# Side-chain choices in a minibinder for a bacterial DNA methyltransferase

Target, a bacterial site-specific DNA-methyltransferase (adenine-specific), possibly a single domain: MHSLSWLATSGTAAIVCFPGVLYRSGAEKKIRQYLIDNNFIDCIIQLPDNLFFGTSIATCIMVLKKSKTENATLFIDASKECVKITNNNKLTPNNIKKIVDTYARHDAVQYFSQLIPNSKIAEQDYNLSVSTYVEQENTREIVDIVELNAEIEQIVVREVKLRREIDAIIAEIKGA

Starting minibinder, 80 residues: GPGRPLTAEELLKRLLRRMAEDPYLFDRAFELLDSDEPDVEVPDDAAKMARGWMIVFRFRPDGISVVVDLETGELLRVRL

Computed backbone of the complex, before any changes:
Amino acid sequence: MHSLSWLATSGTAAIVCFPGVLYRSGAEKKIRQYLIDNNFIDCIIQLPDNLFFGTSIATCIMVLKKSKTENATLFIDASKECVKITNNNKLTPNNIKKIVDTYARHDAVQYFSQLIPNSKIAEQDYNLSVSTYVEQENTREIVDIVELNAEIEQIVVREVKLRREIDAIIAEIKGA
Amino acid sequence: GPGRPLTAEELLKRLLRRMAEDPYLFDRAFELLDSDEPDVEVPDDAAKMARGWMIVFRFRPDGISVVVDLETGELLRVRL
Repeated sequence: MHSLSWLATSGTAAIVCFPGVLYRSGAEKKIRQYLIDNNFIDCIIQLPDNLFFGTSIATCIMVLKKSKTENATLFIDASKECVKITNNNKLTPNNIKKIVDTYARHDAVQYFSQLIPNSKIAEQDYNLSVSTYVEQENTREIVDIVELNAEIEQIVVREVKLRREIDAIIAEIKGA
Repeated sequence: GPGRPLTAEELLKRLLRRMAEDPYLFDRAFELLDSDEPDVEVPDDAAKMARGWMIVFRFRPDGISVVVDLETGELLRVRL
């Protein structure tokens, strides 16, 4: 990305990214520095994981504008804005409305959004990860995840034991 | 609308709806990035660029990216 010459002065672009582009060093950091130093980033949105088949990795949206007056970037943590369906997570119309309305207001909402001066982002080594700037709420959901992980660990232990038992039986058959 | 650019709010809403409706979006974008399809030059329709296309970036050293036309749903491989 040598420049944003392809974007009109009054235009807007929205880019779907994997999270690594928001924090990795090297060539990607130079791009982030260019975008922040020129005040071209309007908003970073963290989306839920599992929205797409073929990857479980959460995606992000970067909104670019050339005509910004405030030298700041809005961060929105929409990682919980979905419903689980059979094969993946899905954004509902209400999830979309909440994200779009918060973007339009450009305001801070506890545990959901924060407006950060670009100078602070530069101090953070041009880190654009939403979790750096938007505080997460400690909730009962975190406790439930810990319980689920413990159950998964028990299932994995059981599965390993069964595999060993099957392998032992197969070895006896072959040796007979 | 009648030739005016999408606002950032309208663009974001269309993008989120497209993502909700198409769970295969990234698979199609990756297939296009790895294909032998010729690169499309920066669109010569300034009205499309002024309306704020959704672009699936892959920050490759060669500058090649995938662009989604939010009006048609078409994926385009472009050099930026």

The site is largely hydrophobic. Binder helix 1 lies across target strand residues Val16, Ile45 and Ile61 and helical residues Ile96, Val100 and Tyr103. Helix 2 meets the target loop carrying Phe52 and Phe53, while strand 1 pairs with the target backbone at Ala14 and Val16.

Nothing here is measured in a laboratory: every structure is predicted, and every effect is judged by computation. Each candidate is compared with the parent sequence, the highest-ranked design up to that point.

## Helix 2 and the C-terminus

Q: What does Y24E, in helix 2, do to the design?

A: It is predicted to improve binding, and this candidate becomes the parent sequence. Glu24 touches target Phe53 as tyrosine did, but the binder shifts. Its Pro23 gives up a backbone hydrogen bond to Phe53 and meets target Phe52, while its Asp27 now rests against Phe53 and hydrogen-bonds to that residue's backbone. The benefit may come from this reseating of the helix.

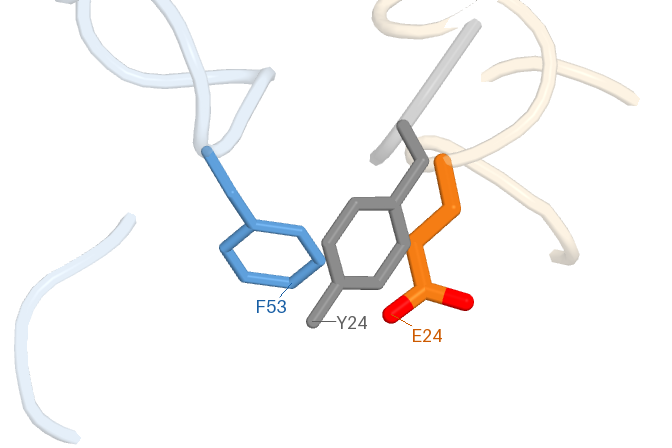
Y24E beside target Phe53, with the old side chain gray, the new one orange and the target blue. These views use one predicted model apiece and draw its polar contacts as dashes; the text follows the consensus of the predictions, so the two can differ.

Q: How does E24F fare at the same position?

A: Predicted binding is weaker, so Glu24 stays. Phe24 still contacts target Phe53, but the pose moves, separating binder Pro23 from target Phe52 and binder Leu16 from target Leu91. Pairing aromatic rings looks attractive, yet both tyrosine and phenylalanine trail glutamate, suggesting that a ring here seats the binder less well.

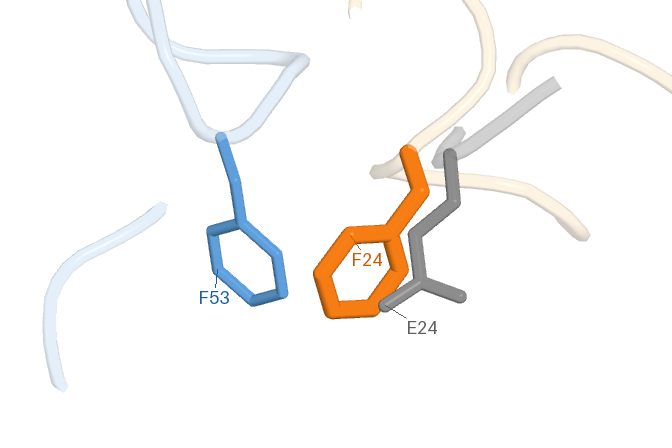
E24F beside target Phe53.

Q: What follows from L80H at the binder's C-terminus?

A: The ranking is about the same, and Leu80 is retained. Histidine lies against target Trp6 as leucine does and adds a hydrogen bond to it. Meanwhile, binder Ile55 loses its Trp6 contact and its backbone hydrogen bond to target Ala14, so gains and losses may cancel.

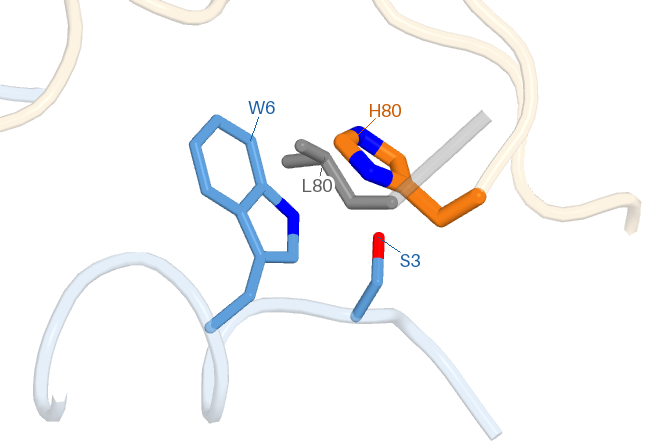
L80H with target Ser3 and Trp6.

Q: E24K reverses a charge in helix 2. What is the effect?

A: Predicted binding is essentially unchanged, and the parent sequence stands. Lysine keeps the contact with target Phe53. Since either charge serves, the preference at position 24 seems to be for a flexible, polar side chain over an aromatic one.

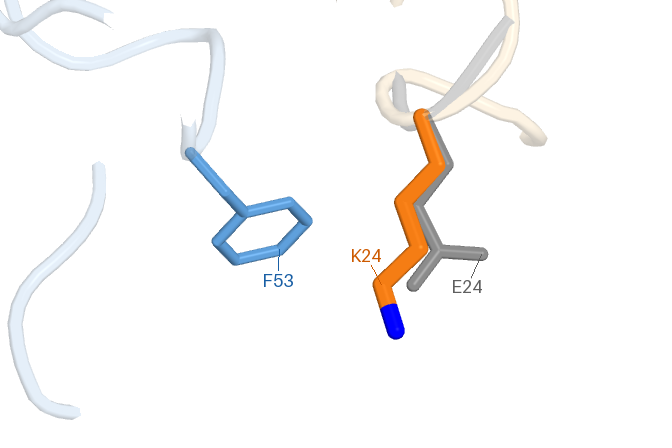
E24K next to target Phe53.

Q: How does L80Q, which puts an amide side chain at the C-terminus, compare?

A: It ranks about level and is not kept. Leucine's packing against target Trp6 gives way to glancing contact with target Ser3, Ser5 and Trp6. That packing apparently contributes little.

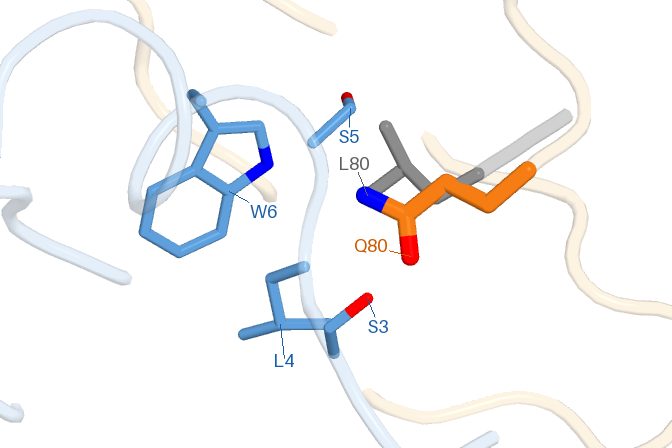
L80Q with target Ser3, Leu4, Ser5 and Trp6.

## The helical faces and the interface rim

Q: What happens with L12E in helix 1?

A: This replacement is predicted to impair binding severely and is dropped. Leu12 nestles among target Ile45, Ile61 and Tyr103. The candidate cannot be placed reliably on the target, so its contacts are unknown. The likely cause is the cost of stripping water from a carboxylate to bury it among hydrophobic side chains.

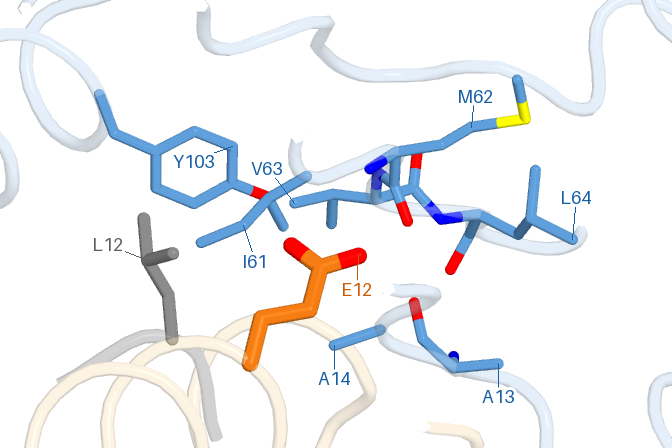
L12E laid onto the parent sequence's pose, near target residues including Ile61, Val63 and Tyr103.

Q: One turn earlier, how does E9W rank?

A: It is roughly tied with the parent sequence, which keeps Glu9. Tryptophan touches the same target residues, Val100 and Tyr103, and binder Leu11 gains a contact with target Thr12. The large ring finds no new partner, which may explain why its bulk adds nothing evident.

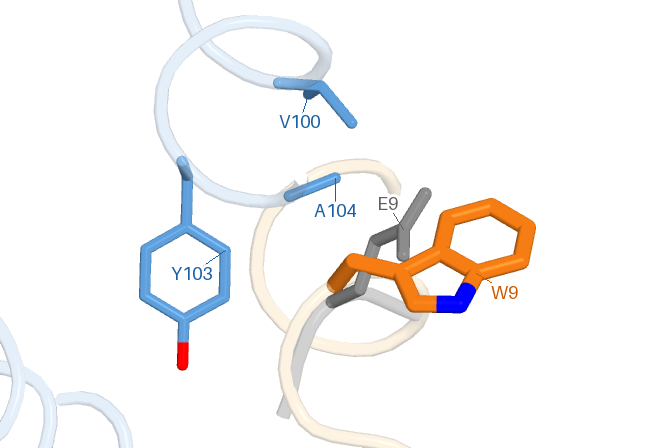
E9W with target Val100, Tyr103 and Ala104.

Q: What does the calculation make of D27Y in helix 2?

A: It is computed to be unfavorable, so Asp27 remains. Aspartate sits against target Phe52 and Phe53 and hydrogen-bonds to the backbone of Phe53 and Gly54. Tyrosine preserves the Phe53 interactions and touches Gly54, but loses the Gly54 hydrogen bond and the Phe52 contact. Binder Phe30 also parts from target Val16 and Thr55. A compact carboxylate probably fits this loop's backbone better than a bulky phenol.

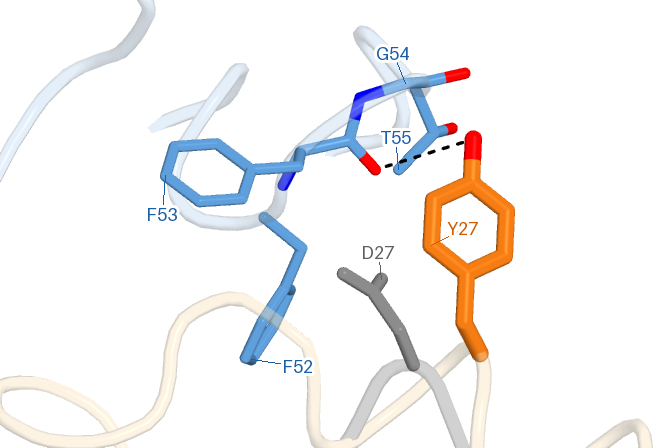
D27Y at the target loop of Phe52, Phe53, Gly54 and Thr55.

Q: Back at the C-terminus, what does L80F do?

A: It makes no clear difference to predicted binding and is set aside. Phenylalanine contacts target Ser3 in place of Trp6, and binder Ile55 also loses touch with Trp6. With leucine, histidine, glutamine and phenylalanine ranking alike, position 80 looks peripheral.

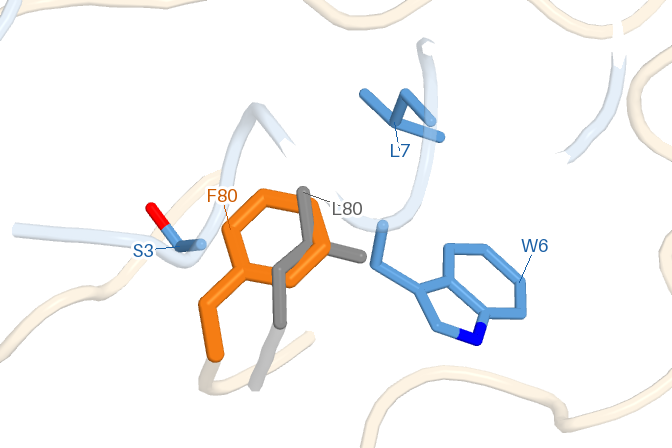
L80F with target Ser3, Trp6 and Leu7.

## Along helix 1

Q: M19V shortens a hydrophobic side chain. How does the candidate fare?

A: The calculation rates it about equal, and Met19 stays. Methionine reaches target Val16, Leu47, Phe52 and Ile61, whereas valine reaches only Phe52. The contacts do not explain why so much packing can go without a clear cost.

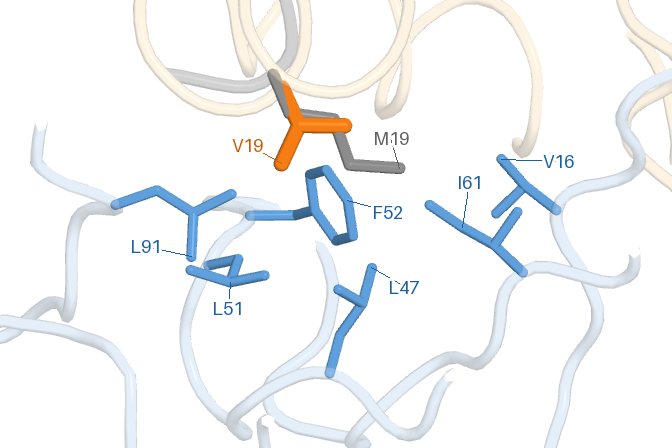
M19V with target residues including Val16, Leu47, Phe52 and Ile61.

Q: What is the result of L15S, which introduces a small polar group?

A: Predicted binding holds about steady, and the parent sequence is retained. Leucine lies against target Val16 and Ile61, while serine only grazes target Ala14 and Ile61. Binder Leu16 and Met19 also lose Ile61, but Leu12 gains target Val63 and Leu16 gains target Leu47. This repacking may compensate.

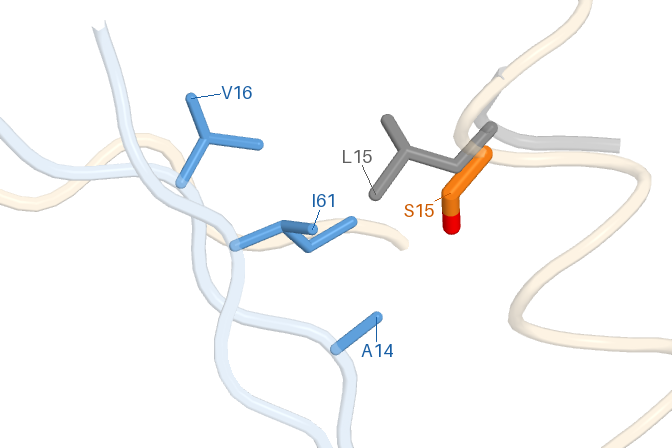
L15S with target Ala14, Val16 and Ile61.

Q: K13M removes a charge while keeping a long side chain. Where does it rank?

A: It ranks alongside the parent sequence and is not adopted. Methionine contacts target Val100 just as lysine does, so lysine's hydrocarbon stem may already supply what this spot can use. Elsewhere, binder Leu12 gains Val100, and binder Ile55 loses its backbone hydrogen bond to target Ala14.

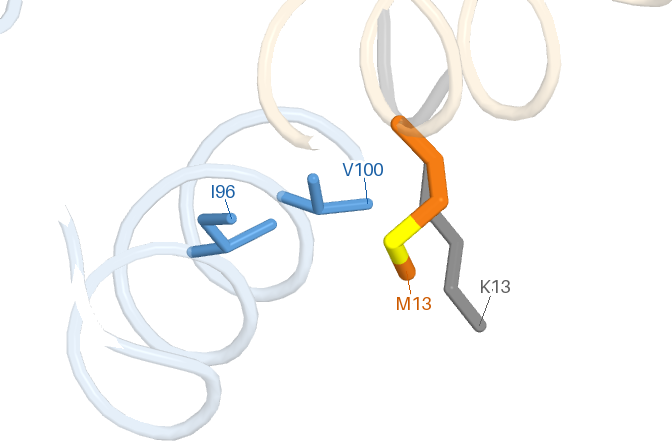
K13M near target Ile96 and Val100.

Q: And what of a ring there, K13Y?

A: The computed effect is neutral, leaving Lys13 in place. Tyrosine keeps target Val100 and extends to target Ile96, but covering more of this helix brings no apparent advantage.

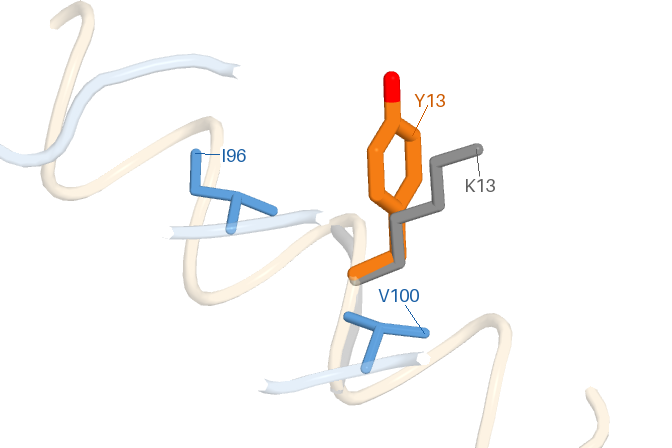
K13Y near target Ile96 and Val100.

Q: One turn along, how does R17M compare?

A: The rank hardly moves, so Arg17 is kept. Arginine only brushes target Ile96, while methionine settles against it. As with Tyr13, added contact at Ile96 seems to count for little.

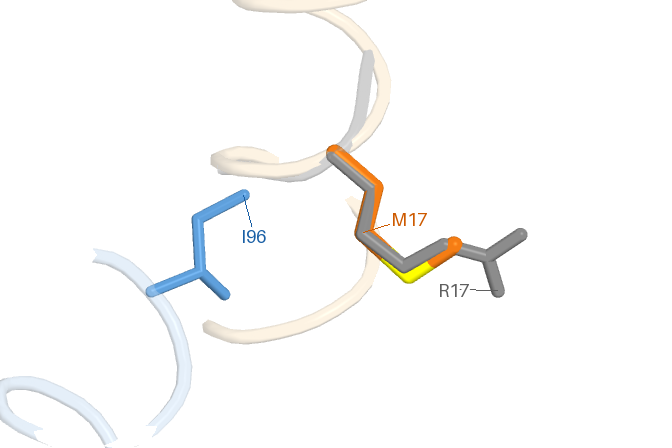
R17M beside target Ile96.

## The paired strands

Q: What does M54V, in binder strand 1, do?

A: It is favored by the calculation and is carried forward. Methionine touches target Ala14 and Val16, whereas valine touches only Ala14. Binder Phe59 trades target Val21 for Ala27, and binder Phe30 loses target Val16. These contacts alone do not explain the gain. Beta-branched valine favors strand geometry, so it may steady the segment that pairs with the target.

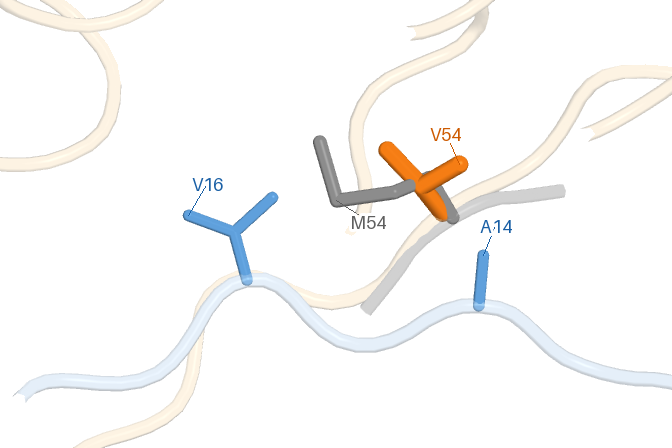
M54V with target Ala14 and Val16.

## The whole interface

The best design overall carries Y24E/M54V and ranks far higher than the start, with a confidently predicted interface.

Its sequence: GPGRPLTAEELLKRLLRRMAEDPELFDRAFELLDSDEPDVEVPDDAAKMARGWVIVFRFRPDGISVVVDLETGELLRVRL

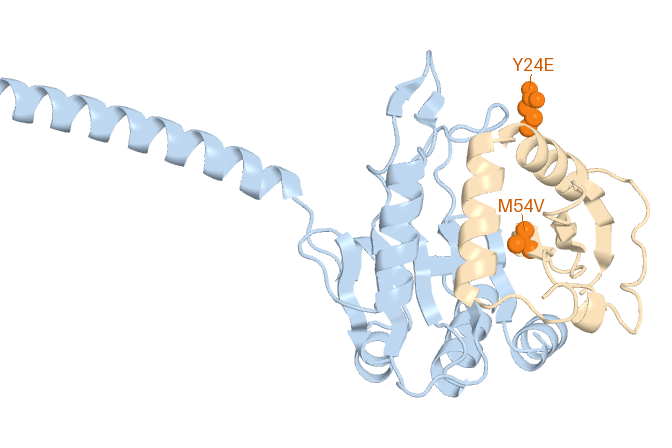
The final complex, with the target pale blue, the binder pale orange and the Y24E/M54V side chains as orange spheres.

The predictions favor a hydrophobic face on helix 1, above all a nonpolar residue such as Leu12 against target Ile45, Ile61 and Tyr103. Binder Leu11, Leu15, Leu16 and Met19 extend that face, although positions 15 and 19 each tolerate a smaller residue in separate candidates.

At the target's Phe52 to Gly54 loop, they favor a short hydrogen-bond acceptor, binder Asp27, and a flexible polar residue of either charge at binder position 24. In strand 1 they favor Val54, next to the stretch where binder Ile55 and Phe57 pair with the target backbone.

The replacements to avoid are a carboxylate at binder position 12 and aromatic rings at 24 or 27. Greater hydrophobicity at 9, 13 or 17 brings no predicted gain, and neither does any replacement tried at 80.